One phenylalanine dominates this site. It sits on a helix of the target, and a second phenylalanine, from another helix, lies within reach of the same binder. Around the pair are acidic, basic and polar side chains, so a binder must satisfy greasy and charged neighbors at once. The target is a DUF1476 domain-containing protein from Rhodospirillales, and the binder is a nanobody, a single antibody domain that makes its contacts largely through three loops, CDR1, CDR2 and CDR3. Every structure and every outcome described here was computed from models of the interface; nothing was measured at the bench.

Target sequence: MSNSFNDREKAFESKFSHDQETDFKINARRNKLLGLWAAGKLGLSDDEADAYAQEVVKADFEEVGHDDVVRKVLADFTEKGIDISKHLIETELLKLTAVAREQVVSKE
Starting binder sequence: QVQLQESGGGLVQAGGSLRLSCAASGTTLSSRGVGWYRQAPGKERELVASILPEDLTIYADSVKGRFTISRDNAKNTVYLQMNSLKPEDTAVYYCAVLRLSGNLRHIEPAYWGQGTQVTVSS

Backbone model:
Amino acid sequence: MSNSFNDREKAFESKFSHDQETDFKINARRNKLLGLWAAGKLGLSDDEADAYAQEVVKADFEEVGHDDVVRKVLADFTEKGIDISKHLIETELLKLTAVAREQVVSKE
Amino acid sequence: QVQLQESGGGLVQAGGSLRLSCAASGTTLSSRGVGWYRQAPGKERELVASILPEDLTIYADSVKGRFTISRDNAKNTVYLQMNSLKPEDTAVYYCAVLRLSGNLRHIEPAYWGQGTQVTVSS
Repeated sequence: MSNSFNDREKAFESKFSHDQETDFKINARRNKLLGLWAAGKLGLSDDEADAYAQEVVKADFEEVGHDDVVRKVLADFTEKGIDISKHLIETELLKLTAVAREQVVSKE
Repeated sequence: QVQLQESGGGLVQAGGSLRLSCAASGTTLSSRGVGWYRQAPGKERELVASILPEDLTIYADSVKGRFTISRDNAKNTVYLQMNSLKPEDTAVYYCAVLRLSGNLRHIEPAYWGQGTQVTVSS
């Protein structure tokens, strides 16, 4: 019986797929912004900062279910002797998530 | 429901090439993240390459410059072109549709294909 149940399932799947596309755009934008922020703290040049931001984006794909972006940035700060805590990095991540969402949604 | 079917695996000599395909039904791959993973005997699955919306691509260091991931939206299919193959590339290759969870902080496989064997002989 292809009726309202099937129509609701199709509508849910279509909305779910659209939400995932938007979410991936927000994730990528947020991680780029965090990488650029961290690159500034690390003293990197413009070209180095872009490369670093790409590595931050990549970190999200290395292990499922972990805060890999925050761990990567914290490790890099620790290696360079930069005294910025995990909590400060997480606070910046939350702030930049909202910024990235606004930037992605406003372009639609 | 989402179904993924890999194809294109086989036996190839070192230095050779293969092109893997991942065809999907029940979802539209152009709006999703898609990853290729591989699993050698006795090892955990590892990410090889992924393609995100807007064709952002990410590669494992071990395959950079040799493998290329791409997407054909008209065929709802993602490809992995594998060049300059080495015996170390021998594995079962799986495609997966990715999802974000945990307030956009967790990227994880949501649906897996059945896998296709790639064997590279010396």

Residues are numbered sequentially along each chain, not by an antibody scheme. The two phenylalanines are Phe24 and Phe61 of the target. In the starting model, binder Leu52 in CDR2 lay against both. Its neighbor Pro53 covered Phe24, and Ile58, also in CDR2, covered Phe61. From CDR3, Leu100 reached Phe24 and Ile107 reached Phe61. This design was the first template, the version against which each new set of swaps was judged. A variant became the new template only if it was predicted to be better.

Step 1 combined R32K in CDR1 with L98F, L100V and L104N in CDR3. Due to R32K, L98F, L100V and L104N, the interaction was predicted to be undermined, and the template was kept. Of the four original residues, only Leu100 had a steady contact, against target Phe24. The variant's placement on the target was too uncertain for its new contacts to be read. Asn104 put a polar side chain where a greasy one had been, which may have contributed, but four swaps made together cannot be separated.

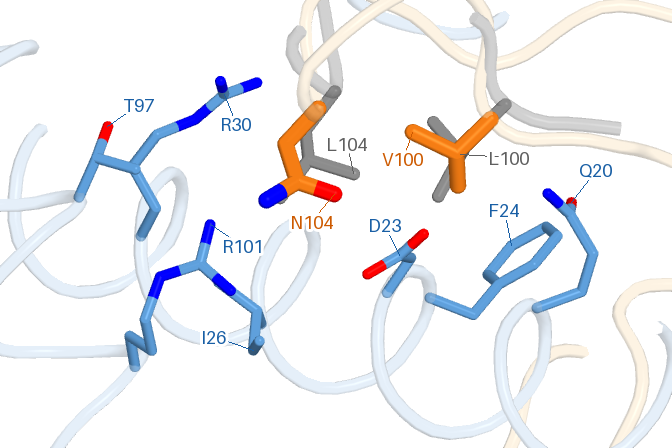
Close-up of L100V and L104N near target residues Gln20, Phe24 and Arg101, with the old side chains in gray, the new ones in orange and the target's residues in blue. Only one of the repeated predictions is pictured each time, with dashes for its possible hydrogen bonds; some don't hold up in repeat predictions, and the text doesn't count them.

Step 2 took G26R, T27H and S31L in CDR1 together with R105P in CDR3. Our calculations indicated that G26R, T27H, S31L and R105P disfavored complex formation with the target, so none was carried forward. The old contacts were slight: Ser31 grazed target Glu21, and Arg105 grazed target Asp60. Gly26 and Thr27 had no lasting partner. No reliable arrangement emerged for the replacements. Proline restricts the backbone, so Pro105 may have disturbed the loop, though the contacts alone do not show this.

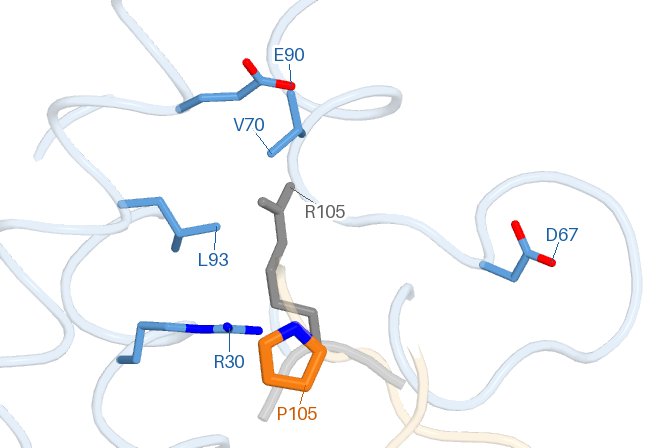
Close-up of R105P near target residues Arg30, Asp67, Glu90 and Leu93.

Step 3 stayed within CDR3, at two adjacent positions. Now, when it came to L98I and R99G, binding to the target was predicted to get worse, and the template stood. Neither Leu98 nor Arg99 had held a steady contact, and the model of the variant was not dependable enough to show what Ile98 and Gly99 did instead. Glycine has no side chain and gives a loop more freedom, a possible reason for the loss.

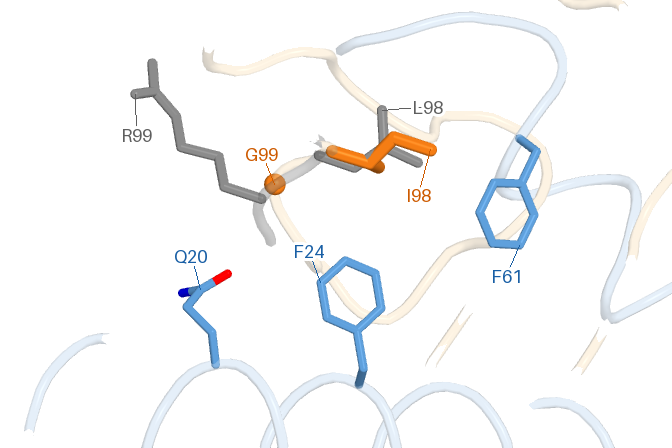
Close-up of L98I and R99G, with the variant laid onto the earlier design's pose, near target residues Gln20, Phe24 and Phe61.

Step 4 joined S50E in CDR2 to R105H in CDR3. Due to S50E and R105H, the interaction was predicted to be severely undermined, and both swaps were dropped. Ser50 had no settled target contact, and Arg105 made only a glancing one with Asp60. The new contacts could not be trusted. Glu50 was larger than serine and carried a negative charge, which may have been hard to accommodate, but the recorded contacts do not explain so large a drop.

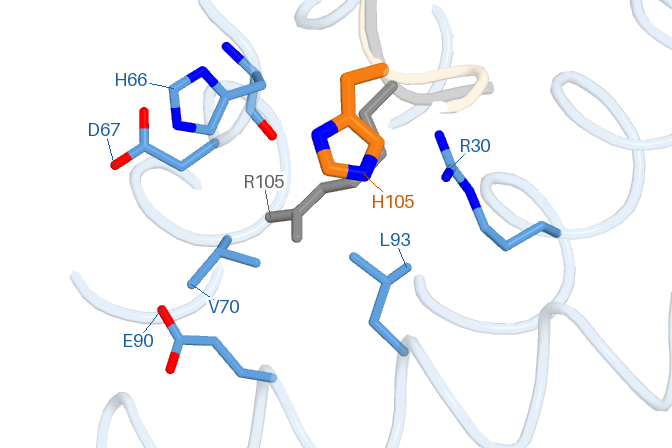
Close-up of R105H near target residues His66, Asp67, Glu90 and Leu93.

Step 5 placed a tyrosine in each of two loops, through I58Y in CDR2 and L100Y in CDR3. Our calculations indicated that I58Y and L100Y disfavored complex formation with the target, and the template was unchanged. Both original residues were working ones: Ile58 lay against target Phe61, and Leu100 against target Phe24. What the tyrosines touched could not be established. Tyrosine is bulkier than either residue it replaced and carries a polar hydroxyl, so one or both may have fitted poorly.

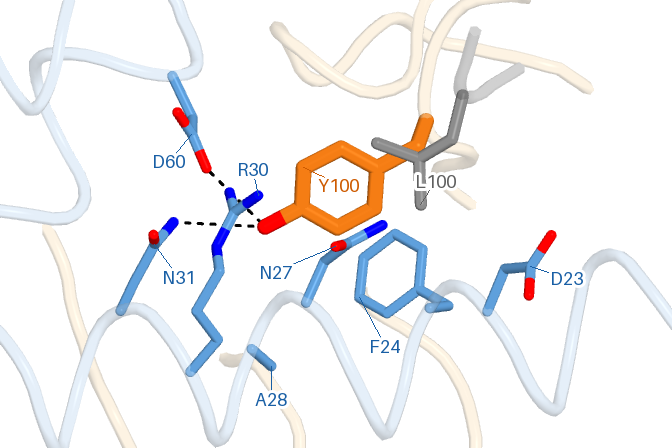
Close-up of L100Y near target residues Asp23, Phe24, Asn27 and Asp60.

Step 6 altered four CDR3 positions at once. Now, when it came to L98F, L100F, N103L and I107T, binding to the target was predicted to get much worse, and all four were left behind. In the template, Leu100 covered target Phe24 and Ile107 covered target Phe61, while Leu98 and Asn103 had no firm partner. The variant gave no trustworthy set of contacts. Thr107 was smaller and more polar than isoleucine, and so probably a weaker match for Phe61, although its share of the loss remains unknown.

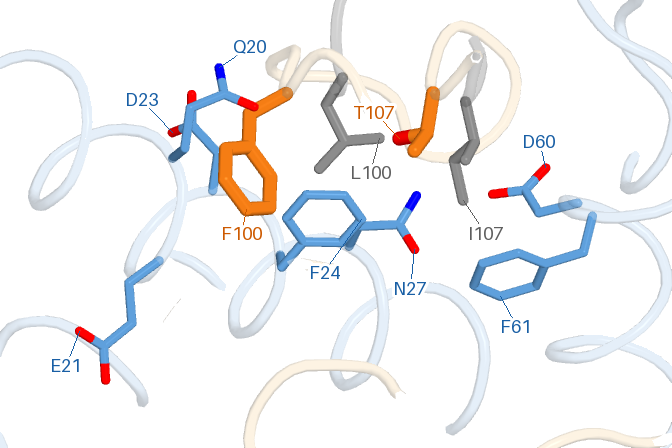
Close-up of L100F and I107T, with the variant laid onto the earlier design's pose, near target residues Phe24, Asn27, Asp60 and Phe61.

Step 7 shortened two leucines of CDR3 to valine. Due to L98V and L100V, the interaction was predicted to be essentially undisturbed, and the template was retained. Val100 still lay against target Phe24, as Leu100 had, and position 98 remained without a steady contact, even though the binder shifted somewhat on the target. Valine is smaller than leucine but just as greasy, which probably helped preserve the contact with Phe24.

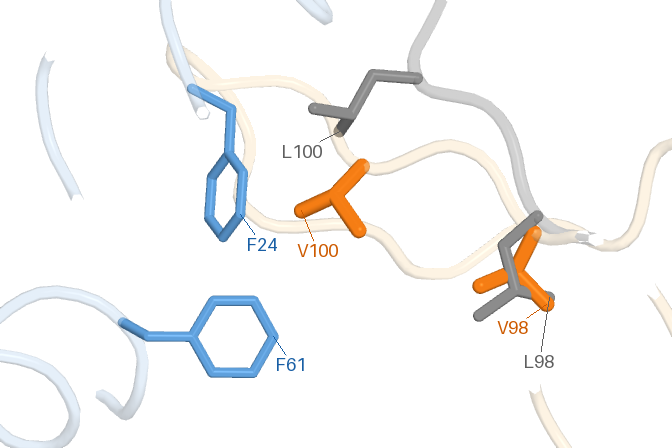
Close-up of L98V and L100V, with the old binder laid onto the new pose, near target residues Phe24 and Phe61.

Step 8 removed two arginines, with R32V in CDR1 and R105E in CDR3. Our calculations indicated that R32V and R105E were roughly neutral toward complex formation with the target, so the template did not change. Val32 gained a contact with target Ser17, where Arg32 had held nothing steadily. Glu105 gave up the light touch on Asp60 and settled against target Gly65 and His66. Elsewhere, Ser50 of the binder now met target Phe61, and binder His106 hydrogen-bonded to the backbone of target Asp60. Against these gains, binder Asp61 came close to target Glu55, and the two like charges may have offset part of the benefit.

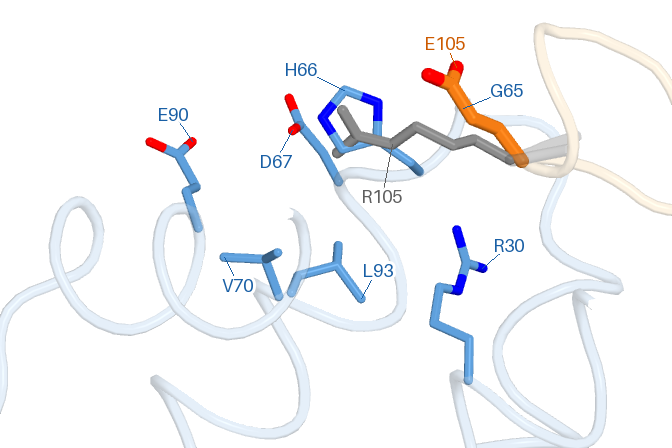
Close-up of R105E near target residues Gly65, His66, Asp67 and Glu90.

Step 9 returned to position 32 and paired it with position 98. Now, when it came to R32Y and L98G, binding to the target was predicted to get much worse, and neither swap was kept. Neither Arg32 nor Leu98 had shown a steady contact in the template, and the variant's own contacts could not be read with confidence. Gly98 removed a greasy side chain and may have loosened CDR3, but the contacts leave the size of the effect unexplained.

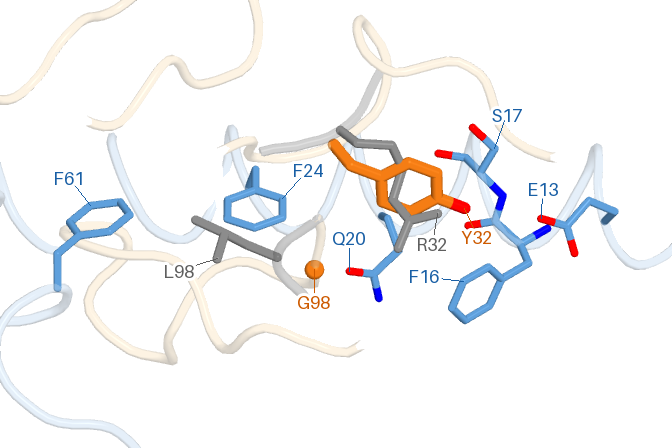
Close-up of R32Y and L98G, with the variant laid onto the earlier design's pose, near target residues Glu13, Ser17, Phe24 and Phe61.

Step 10 made two further changes in CDR3. Due to L100I and E108F, the interaction was predicted to be reinforced, and the variant, with both swaps, became the new template. Leu100 had covered only target Phe24; Ile100 lay against Asp23, Phe24 and Asn27, and its backbone hydrogen-bonded to target Gln20. Phe108, like Glu108 before it, had no steady target contact. Other binder residues gained partners: Ser50 met Phe61, Arg99 met Phe16, and Arg105 formed a salt bridge with Asp68. The broader contact at position 100 probably helped, but the pair was not tested apart.

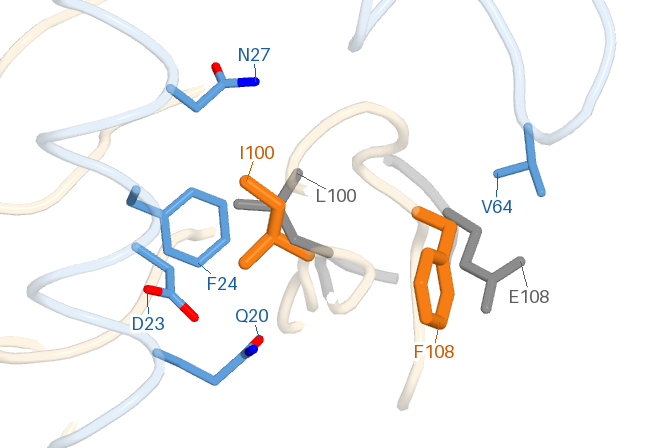
Close-up of L100I and E108F near target residues Gln20, Asp23, Phe24 and Asn27.

Step 11 started from that new template and combined S31A in CDR1 with L98I in CDR3. Our calculations indicated that S31A and L98I disfavored complex formation with the target, and the template was kept. Ser31 had lightly touched target Ser17 and Glu21; Ala31 touched only Glu21. Leu98 now lay against both phenylalanines, whereas Ile98 kept Phe24 and lost Phe61. Ser50 also lost Phe61, and a backbone-to-backbone hydrogen bond between binder Ile107 and target Asp60 disappeared. Thinner greasy cover over Phe61 is a likely part of the reason.

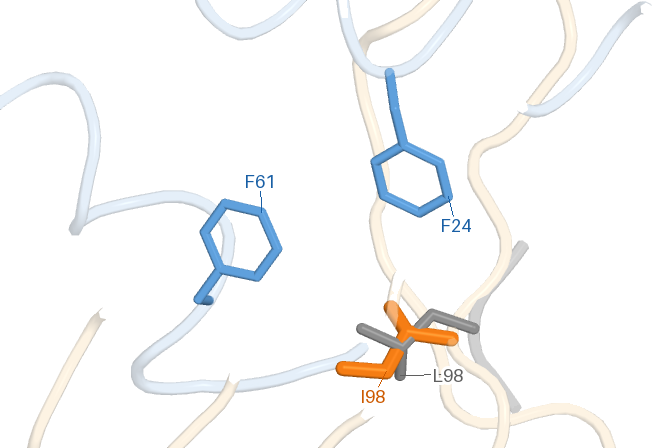
Close-up of L98I near target residues Phe24 and Phe61.

Step 12 joined L52Y in CDR2 to L98I, R99A and H106E in CDR3. Now, when it came to L52Y, L98I, R99A and H106E, binding to the target was predicted to get better, and all four swaps entered the template. Tyr52 kept the contacts of Leu52 with Phe24 and Phe61. Ile98 and Ala99 each made only light contact with Gln20 and Phe24; their predecessors had touched more firmly, Leu98 on both phenylalanines and Arg99 on Phe16 and Gln20. Glu106 brushed His66 instead of Asp60 and Asp68. Leu56 gained Phe61, while Leu47 and Ser50 lost it, and binder Lys64 no longer sat near the like charge of target Lys58. An aromatic ring suits a pair of phenylalanines, so Tyr52 may have helped, but the four swaps cannot be ranked.

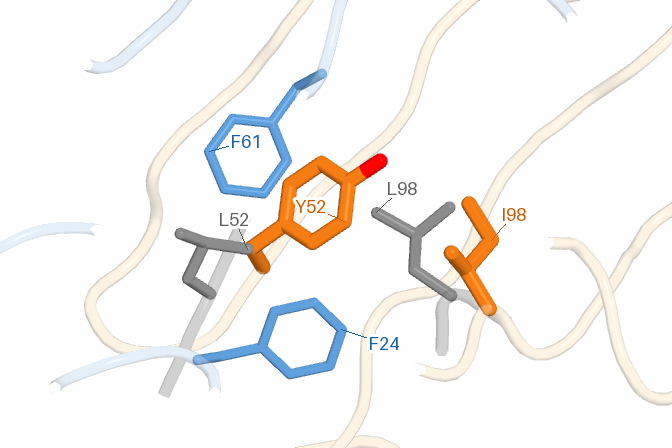
Close-up of L52Y and L98I near target residues Phe24 and Phe61.

Step 13 tried L56I in CDR2 with I107R in CDR3. Due to L56I and I107R, the interaction was predicted to be severely undermined, and the template held. Leu56 had covered target Phe61, and Ile107 had touched Phe24, Asp60 and Phe61. The replacements had no dependable placement. Arg107 brought a positive charge to a spot where a greasy residue had met two phenylalanines, a plausible source of much of the loss.

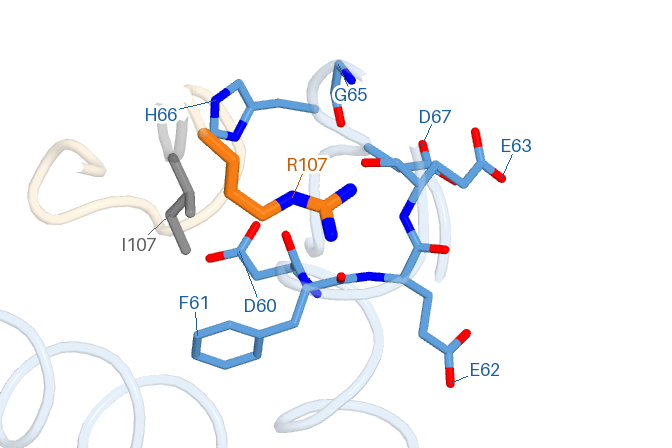
Close-up of I107R, with the variant laid onto the earlier design's pose, near target residues Asp60, Phe61, Glu62 and Asp67.

Step 14 used I107R again, this time beside E106R. Our calculations indicated that E106R and I107R strongly disfavored complex formation with the target, and neither was adopted. Glu106 had only brushed target His66, while Ile107 had the same three partners as before, Phe24, Asp60 and Phe61. The variant's contacts were again unreadable. Exchanging greasy contact for charge at position 107 may once more have been costly, though E106R could have added to it.

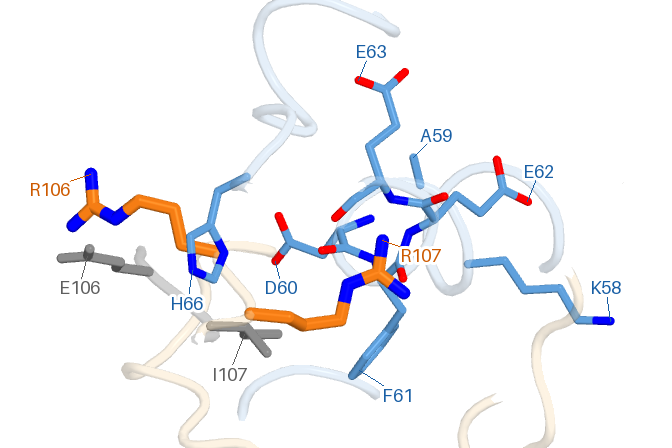
Close-up of E106R and I107R, with the variant laid onto the earlier design's pose, near target residues Lys58, Asp60, Phe61 and His66.

Step 15 revisited positions 100 and 108. Now, when it came to I100V and F108I, binding to the target was predicted to get much worse, and the template stayed in place. Val100 kept the backbone hydrogen bond to target Gln20 and the contacts with Asp23 and Phe24, but lost Asn27. Ile108 gained Phe16, which Phe108 had not touched, yet Ile107 lost Phe24. The smaller valine may have filled its place less well; even so, these modest changes do not fully account for the drop.

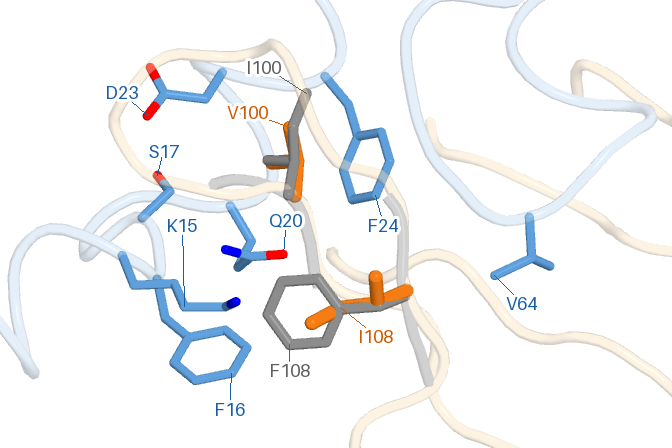
Close-up of I100V and F108I near target residues Phe16, Gln20, Asp23 and Phe24.

Step 16 changed two neighboring CDR3 residues. Due to I98M and A99Q, the interaction was predicted to be reinforced, and both swaps joined the template. Met98 made the same light contact with target Gln20 and Phe24 as Ile98 had. Gln99 lay against Phe16, whereas Ala99 had only brushed Gln20 and Phe24. In CDR1, Thr27 gained hydrogen bonds to Glu13 and Ser17, and Ser31 settled against Ser17. The longer glutamine side chain probably made the Phe16 contact possible, but the separate effects are unknown.

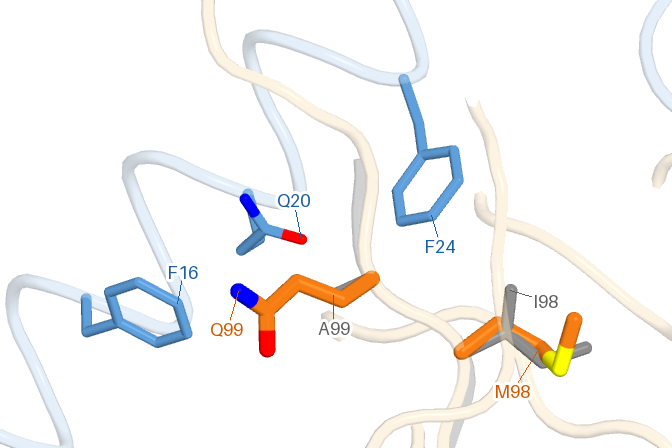
Close-up of I98M and A99Q near target residues Phe16, Gln20 and Phe24.

Step 17 combined G33S in CDR1 with Y52R in CDR2. Our calculations indicated that G33S and Y52R strongly disfavored complex formation with the target, and the template was left as it was. Gly33 had grazed target Phe24, and Tyr52 had lain against Phe24 and Phe61. No reliable contacts could be assigned to Ser33 or Arg52. Losing an aromatic ring and gaining a charge beside two phenylalanines probably hurt, although G33S was never tested alone.

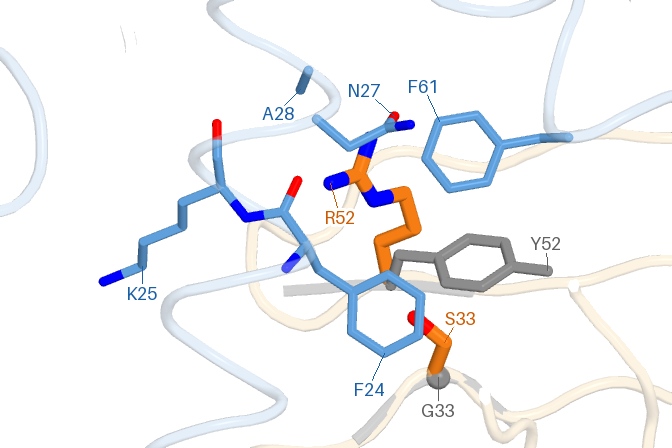
Close-up of G33S and Y52R, with the variant laid onto the earlier design's pose, near target residues Phe24, Lys25 and Phe61.

The best design overall was the template formed in step 16. It carried L52Y, L98M, R99Q, L100I, H106E and E108F relative to the start, and was predicted to be far better than the starting binder.

Final binder sequence: QVQLQESGGGLVQAGGSLRLSCAASGTTLSSRGVGWYRQAPGKERELVASIYPEDLTIYADSVKGRFTISRDNAKNTVYLQMNSLKPEDTAVYYCAVMQISGNLREIFPAYWGQGTQVTVSS

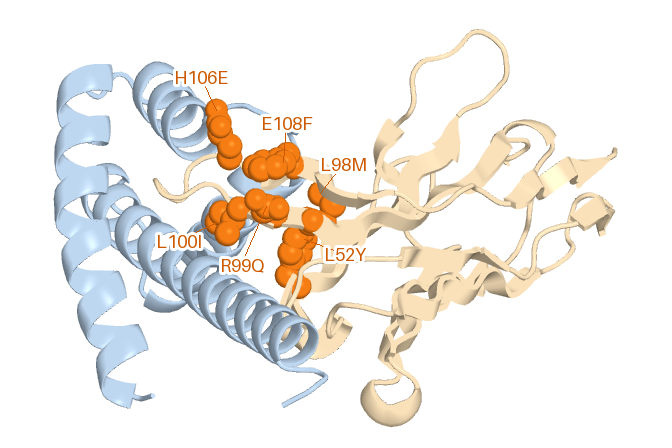
The whole final complex, with the target in pale blue, the binder in pale orange and the side chains that differ from the start shown as orange spheres.

The predictions favor a binder that covers Phe24 and Phe61 with greasy or aromatic side chains. In the final model, Tyr52 and Ile107 touched both, Pro53 and Ile100 covered Phe24, and Leu56 and Ile58 covered Phe61. Position 107 is best kept as isoleucine: threonine and arginine each appeared only in variants predicted to be far worse, though always with other swaps. Position 52 accepted tyrosine in an improved set, while arginine came with a large loss. At position 100, isoleucine looks best. Valine was tolerated once in place of leucine but accompanied a large loss in place of isoleucine, and both larger aromatics appeared in losing sets.

The polar rim calls for matched partners. In the final model, Arg32 formed a salt bridge with target Glu13, and Arg105 with Asp67 and Glu90. Neither arginine proved indispensable, since their joint replacement by valine and glutamate was roughly neutral in the first template. Thr27 and Ser31 supplied hydrogen bonds near Glu13, Ser17 and Glu21, and Gln99 offered a side chain long enough to reach Phe16. Position 98 is harder to read: isoleucine appeared in both losing and winning sets, methionine in a winning one, and glycine in a variant that fared much worse. The clearest cautions are against putting charge at positions 52 or 107, and against trusting any single swap that was only ever tested in company.